Q: The target is the chi subunit of DNA polymerase III from Gammaproteobacteria: MPNPTVDFYLLSTLSQEDLHRFTCRLIDKAYLLQKKIFIQVSSHEEGQRIDELLWTFRDISFIPHNYLGINSVIDPLLSVNIAINKPSVLGAEILLNLSDKVPTYFPEFSRIIEVVSAEKENKNQSRQKYKFYKAQNCLLTTHNISTS

The starting antibody Fv, numbered sequentially along each chain, is: VH: QVQLQQSDAELVKPGASVKISCKASGYIFTLYIAHWAKQKPEQGLEWIGYIYPGSGETKYNEKFKGKATLTADKSSSTAYMQLNSLTSEDSAVYFCKRSPSDHWGQGTTLTVSS VL: DIQMTQSPASLSVSVGETVTITCRASENVEFNLAWYQQKQGKSPQLLVYAADVLADGVPSRFSGSGSGTQYSLKINSLQSEDFGSYYCQHENAGLITFGGGTRLEIK

Co-folded model of the target and the binder:
Amino acid sequence: MPNPTVDFYLLSTLSQEDLHRFTCRLIDKAYLLQKKIFIQVSSHEEGQRIDELLWTFRDISFIPHNYLGINSVIDPLLSVNIAINKPSVLGAEILLNLSDKVPTYFPEFSRIIEVVSAEKENKNQSRQKYKFYKAQNCLLTTHNISTS
Amino acid sequence: QVQLQQSDAELVKPGASVKISCKASGYIFTLYIAHWAKQKPEQGLEWIGYIYPGSGETKYNEKFKGKATLTADKSSSTAYMQLNSLTSEDSAVYFCKRSPSDHWGQGTTLTVSS
Amino acid sequence: DIQMTQSPASLSVSVGETVTITCRASENVEFNLAWYQQKQGKSPQLLVYAADVLADGVPSRFSGSGSGTQYSLKINSLQSEDFGSYYCQHENAGLITFGGGTRLEIK
Repeated sequence: MPNPTVDFYLLSTLSQEDLHRFTCRLIDKAYLLQKKIFIQVSSHEEGQRIDELLWTFRDISFIPHNYLGINSVIDPLLSVNIAINKPSVLGAEILLNLSDKVPTYFPEFSRIIEVVSAEKENKNQSRQKYKFYKAQNCLLTTHNISTS
Repeated sequence: QVQLQQSDAELVKPGASVKISCKASGYIFTLYIAHWAKQKPEQGLEWIGYIYPGSGETKYNEKFKGKATLTADKSSSTAYMQLNSLTSEDSAVYFCKRSPSDHWGQGTTLTVSS
Repeated sequence: DIQMTQSPASLSVSVGETVTITCRASENVEFNLAWYQQKQGKSPQLLVYAADVLADGVPSRFSGSGSGTQYSLKINSLQSEDFGSYYCQHENAGLITFGGGTRLEIK
């Protein structure tokens, strides 16, 4: 099996809120392309924030999803899934990683998305993840995202 | 062993076209990107573009759009770069390179002379 | 496009000296900066990736450092085989930019 491709999105914002809104734009794109995407969060607070944003992402629309952090009410037909830990039975082709480390199950995915804010600690953590993926011979691409 | 074997040196006239090959061995050709770079005598490296043989996706340095065309043949595990409308400014050594791991072809010298 | 400015353009040094080569980016380049060595008549070879990680088989006298827009390659106790040209490289969205190069000469 080929190693995952990894896309790093480097944002110019210090704001965690802006990072989460950009993340939701990426989730929306995957959803519209009918891709299964798993969102790795670092805490229940982060999971709740992404959950809230996806319900209200646009004035007239939302993105159907499962949030696995509170109750295990899962619609198996939904392509967007959010959790701190991925259940082994859940399959997806894209990992969107918001946590500070690379999940051990990263090889299960064909594509990985890393989103990086301009905040110093977030950049340092993301730099370590970049080095890890490079050592794993993943194909890495970076995307500098300027304001708007 | 990963190897990238490039075609032999070329001597061509201005206005002609040339097609330089880069034959890959020792890895799964369709899983890696092939990059091309130009180096004029006593000058630095200049990136031309890449091709991803698995999908056929290409990207080019804007400076080389219209000059270079990148293709790949999956059955022979060979990447190709065609250079059109040659001038003396195209005289250089051209390299292919695999990514993500760092492996380079030996270079192909192109001389454009009237 | 990001421009990579390398300095010095050339440097004459003796075996055993310590050399520092710098690469300045026109905008922030967080972790995807690499250094290549090219000996005369040969293909380039990767020395450093991710700004400060030595590639396999590279002697420990080489080290990379930097962040943001300023990056350096350091060669401690220069050896005769280290003479040649050095290039920094950045990647953005699949597009590669090389620095102008530094020619490292004996003497």

A: Every structure and outcome here comes from computation, not measurement.

Q: Heavy-chain P53, in CDR-H2, has no stable target contact. Does P to L at position 53 do anything to binding?

A: Yes, it is predicted to strengthen it, and this mutant becomes the baseline. Leucine makes no lasting contact either, but heavy-chain F29 now meets the target's M1, and heavy-chain Y32 its P2 and L139. Removing the rigid proline may let neighboring loops settle.

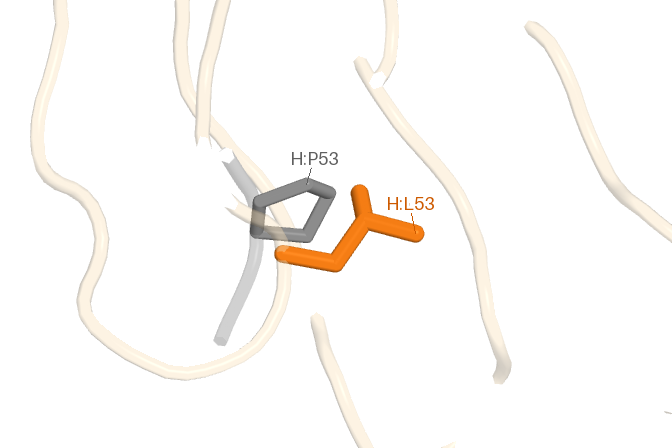
Heavy-chain P to L at position 53, old side chain gray and new orange, with no target residue (otherwise blue) near enough to draw. The close-ups each come from a single predicted structure, whose polar contacts are dashed; the text goes by what most predictions agree on, which may be fewer bonds.

Q: Light-chain G94, in CDR-L3, grazes the target's T141. What happens with G to K at position 94?

A: Predicted binding drops sharply. Lysine only brushes the target's L139, the pose shifts, and the new heavy-chain contacts vanish. This turn may need glycine's small size or flexibility.

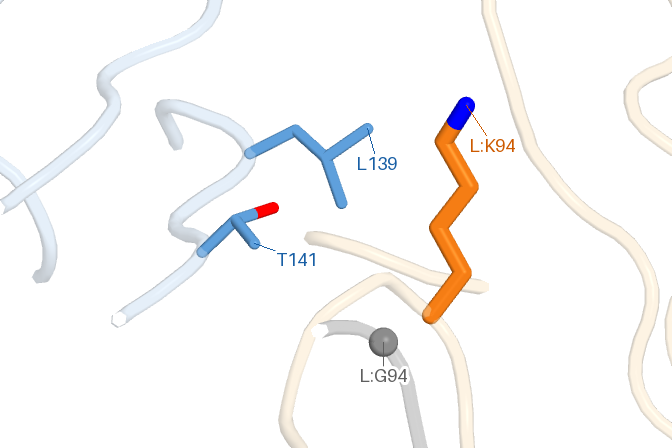
Light-chain G to K at position 94, with target L139 and T141.

Q: Heavy-chain Y52 rests on the target's L139, and light-chain framework Y49 on its K134. Do heavy-chain Y to F at position 52 and light-chain Y to N at position 49 weaken binding?

A: Yes, greatly, in the prediction, and no reliable pose emerges. One edit removes a hydroxyl, the other a ring lying against lysine; either could be responsible.

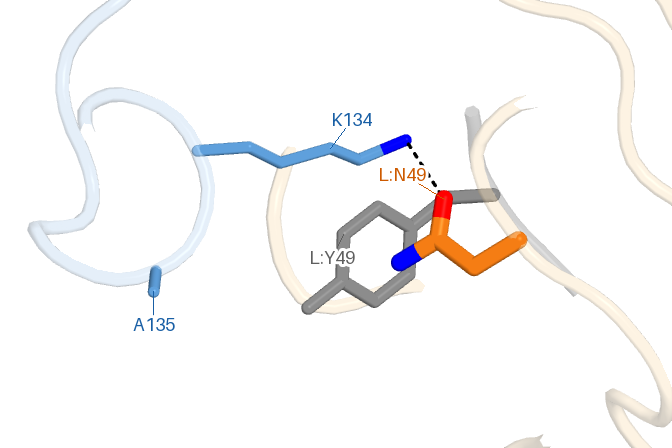
Light-chain Y to N at position 49, with target K134 and A135.

Q: Light-chain F31, in CDR-L1, touches the target's F8, L10, S126, R127 and Y130. Light-chain D52, in CDR-L2, forms salt bridges with its R127 and K131. Is a mutant with F to W at position 31 and D to E at position 52 worse than the baseline?

A: No, it is predicted to be better, and both edits are kept. Tryptophan lies against the target's helix at S126, R127 and Y130, hydrogen-bonding to S126. Glutamate packs and pairs with R127 alone. Heavy-chain F29 and light-chain A50 lose their contacts. The indole's hydrogen bond and glutamate's reach could each help.

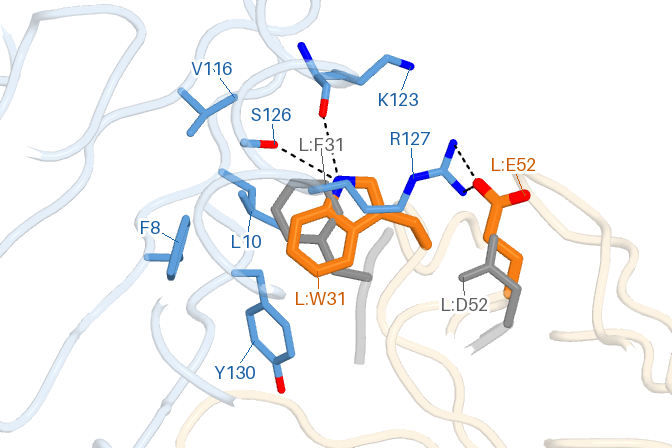
Light-chain F to W at position 31 and D to E at position 52, with target residues including S126, R127 and Y130.

Q: Heavy-chain Y52, in CDR-H2, still rests on the target's L139. Does Y to Q at position 52 affect binding?

A: Not really; it is predicted to be neutral, so tyrosine stays. Glutamine gives up the contact, suggesting the ring is dispensable. That casts suspicion on light-chain position 49 in the earlier pair.

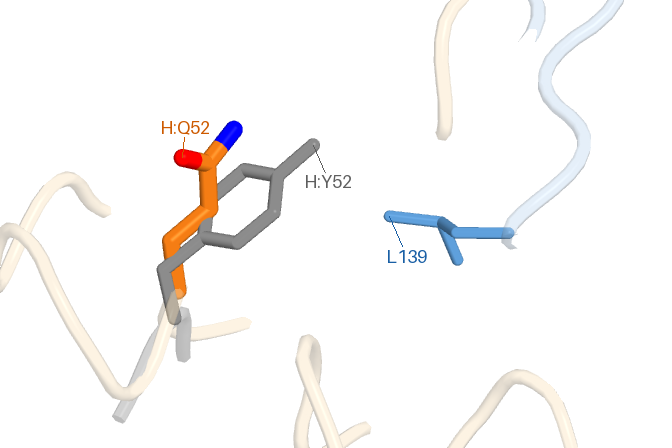
Heavy-chain Y to Q at position 52, with target L139.

Q: In light-chain CDR-L3, E91 touches the target's T141 and hydrogen-bonds to its T142 backbone, N92 bonds to its N144 backbone, and I96 has no stable contact. What happens with E to D at position 91, N to K at position 92 and I to W at position 96?

A: Predicted binding falls steeply, with no dependable pose. Backbone hydrogen bonds demand precise geometry, which a shorter acid or longer lysine might spoil, though the tryptophan could also be responsible.

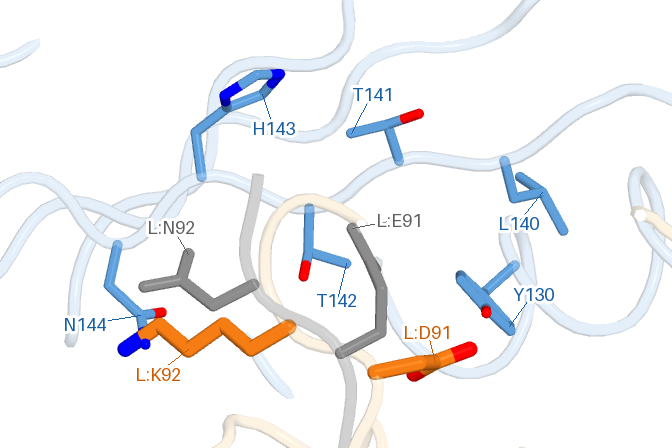
Light-chain E to D at position 91 and N to K at position 92, overlaid on the baseline pose with target residues including T142 and N144.

Q: Light-chain N28 skims the target's N144, and light-chain A93 bonds backbone to backbone with its T142. Do N to Y at position 28 and A to G at position 93 weaken binding?

A: Yes, it is modelled as weaker. Glycine keeps the backbone bond, tyrosine hydrogen-bonds to the target's K123, and light-chain E30 gains a salt bridge to its R127. However, light-chain W31 loses its S126 bond and light-chain E52 its R127 packing, which may outweigh the gains.

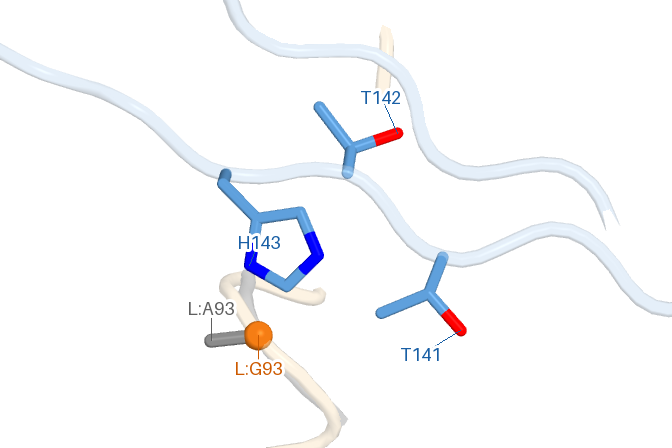
Light-chain A to G at position 93, with target T141, T142 and H143.

Q: Light-chain W31 and E52 hold the target's helix, and light-chain E91 its strand at T142. Is a mutant with W to F at position 31, E to D at position 52 and E to D at position 91 worse?

A: Yes, far worse by prediction, with no trustworthy pose. The first two edits simply restore an earlier baseline that docked, which implicates position 91. Aspartate keeps the charge but probably cannot reach the target's backbone.

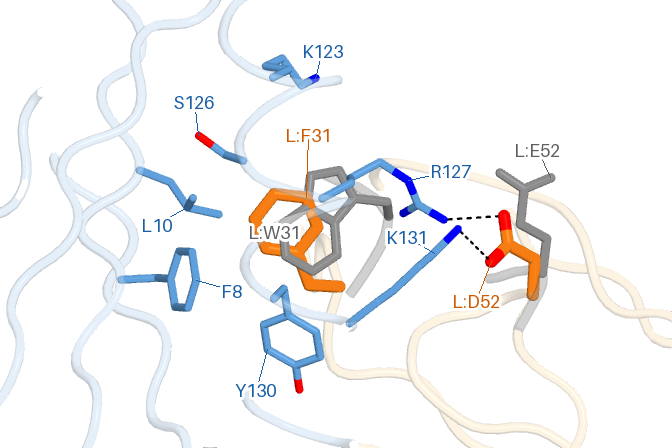
Light-chain W to F at position 31 and E to D at position 52, with target residues including S126, R127 and K131.

Q: Light-chain W31 covers the target's S126, R127 and Y130, and light-chain Y49 its Y130 and K134. Do W to S at position 31 and Y to D at position 49 change binding?

A: Yes, they are predicted to weaken it severely, leaving no convincing pose. Small polar side chains probably cannot replace two broad rings against this helix, though their separate costs are unknown.

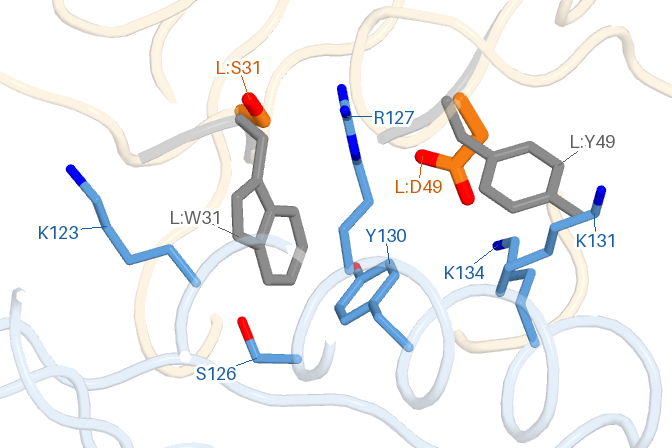
Light-chain W to S at position 31 and Y to D at position 49, overlaid on the baseline pose with target residues including Y130 and K134.

Q: Heavy-chain F29 and light-chain A51 have no stable contacts; light-chain V53 touches the target's K131. What happens with heavy-chain F to I at position 29, plus light-chain A to W at position 51 and V to Y at position 53?

A: Predicted binding decreases. Isoleucine stays unengaged, both new rings meet the target's R127, and tyrosine keeps K131. Light-chain W31 gains the target's V116 but loses its S126 bond, and light-chain E30 leaves L10. The added bulk may displace CDR-L1.

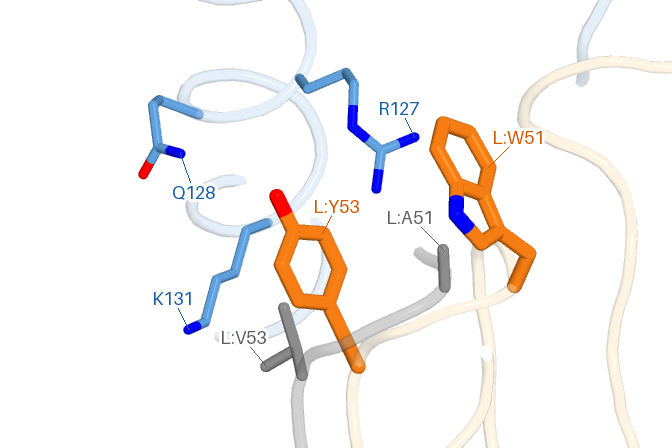
Light-chain A to W at position 51 and V to Y at position 53, with target R127, Q128 and K131.

Q: Heavy-chain L31 and G54 lack stable contacts, and light-chain V53 still touches the target's K131. Do heavy-chain L to T at position 31 and G to Y at position 54, with light-chain V to I at position 53, weaken binding?

A: No, predicted binding is stronger, and all three join the baseline. Threonine stays unengaged, tyrosine grazes the target's P2, and isoleucine spans its R127 and K131. Heavy-chain T30 gains the target's N137, and light-chain W31 its K123. Isoleucine plausibly suits those long basic side chains' hydrocarbon stems, but no edit can be credited alone.

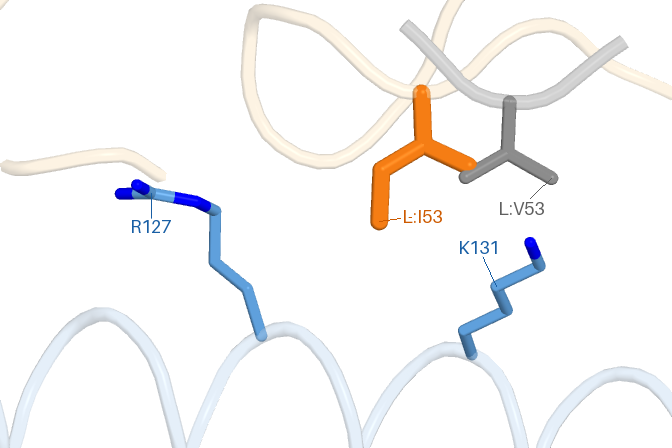
Light-chain V to I at position 53, with target R127 and K131.

Q: Light-chain E91 and N92 bond to the target's backbone at T142 and N144. Is a mutant with E to Y at position 91 and N to Y at position 92 worse?

A: Yes, it is computed to be much worse, without a reliable pose. Bulky rings probably cannot reproduce those close polar contacts.

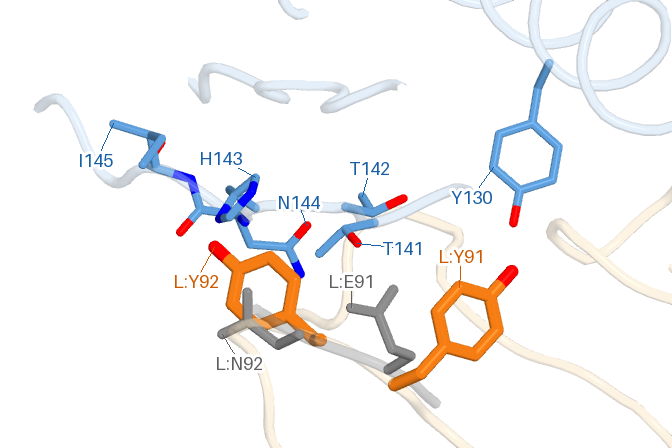
Light-chain E to Y at position 91 and N to Y at position 92, overlaid on the baseline pose with target residues including T142 and N144.

Q: Light-chain V29 brushes the target's N144, while light-chain E91 holds its T141 and T142. Do V to R at position 29 and E to P at position 91 affect binding?

A: Yes, predicted binding is far weaker, and no credible pose forms. Proline lacks glutamate's hydrogen-bonding side chain and constrains the loop; arginine might also crowd CDR-L1.

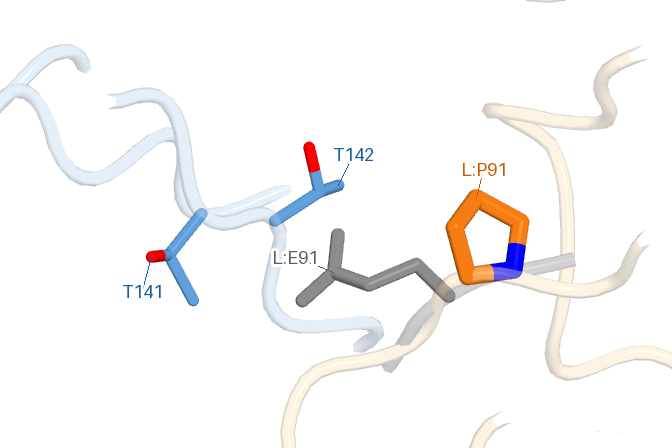
Light-chain E to P at position 91, overlaid on the baseline pose with target T141 and T142.

Q: Light-chain N92 bonds to the target's N144 backbone. What happens with N to A at position 92 alone?

A: Predicted binding plunges, again without a dependable pose. Alanine adds no bulk, so losing the amide's hydrogen bond is the likely cause, consistent with the lysine and tyrosine mutants.

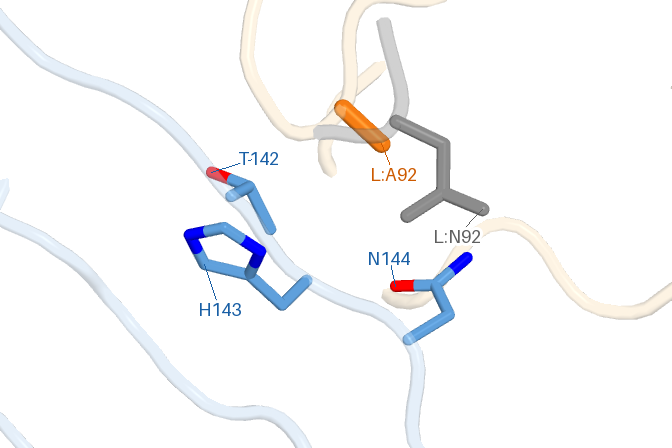
Light-chain N to A at position 92, overlaid on the baseline pose with target T142, H143 and N144.

Q: Which design comes out best?

A: The one carrying heavy-chain T31, L53 and Y54 with light-chain W31, E52 and I53. It is predicted to bind far better than the start, with moderate confidence in its interface: VH: QVQLQQSDAELVKPGASVKISCKASGYIFTTYIAHWAKQKPEQGLEWIGYIYLYSGETKYNEKFKGKATLTADKSSSTAYMQLNSLTSEDSAVYFCKRSPSDHWGQGTTLTVSS VL: DIQMTQSPASLSVSVGETVTITCRASENVEWNLAWYQQKQGKSPQLLVYAAEILADGVPSRFSGSGSGTQYSLKINSLQSEDFGSYYCQHENAGLITFGGGTRLEIK

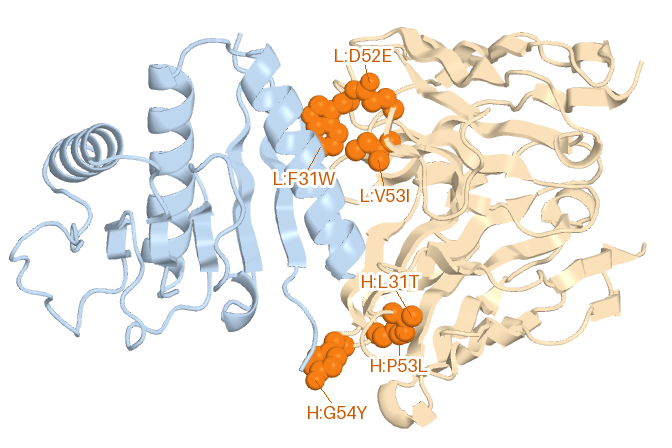
The final complex, target pale blue and binder pale orange, with changed side chains as orange spheres.

Q: What does this target want from a binder?

A: Along the target's T141 to N144 strand, the predictions favor precise hydrogen bonding from light-chain E91, N92 and the A93 backbone, with glycine at 94. Against its K123 to K134 helix, they favor light-chain rings at 31 and 49, acids at 30 and 52, and a modest hydrophobic side chain at 53, although these are not tested singly. Heavy-chain Y32, I33 and P100 cover the target's L139, where heavy-chain Y52 appears replaceable.

The predictions disfavor disturbing light-chain 91, 92 or 94, shrinking the light-chain rings, and adding bulk that costs light-chain W31 its bond to the target's S126.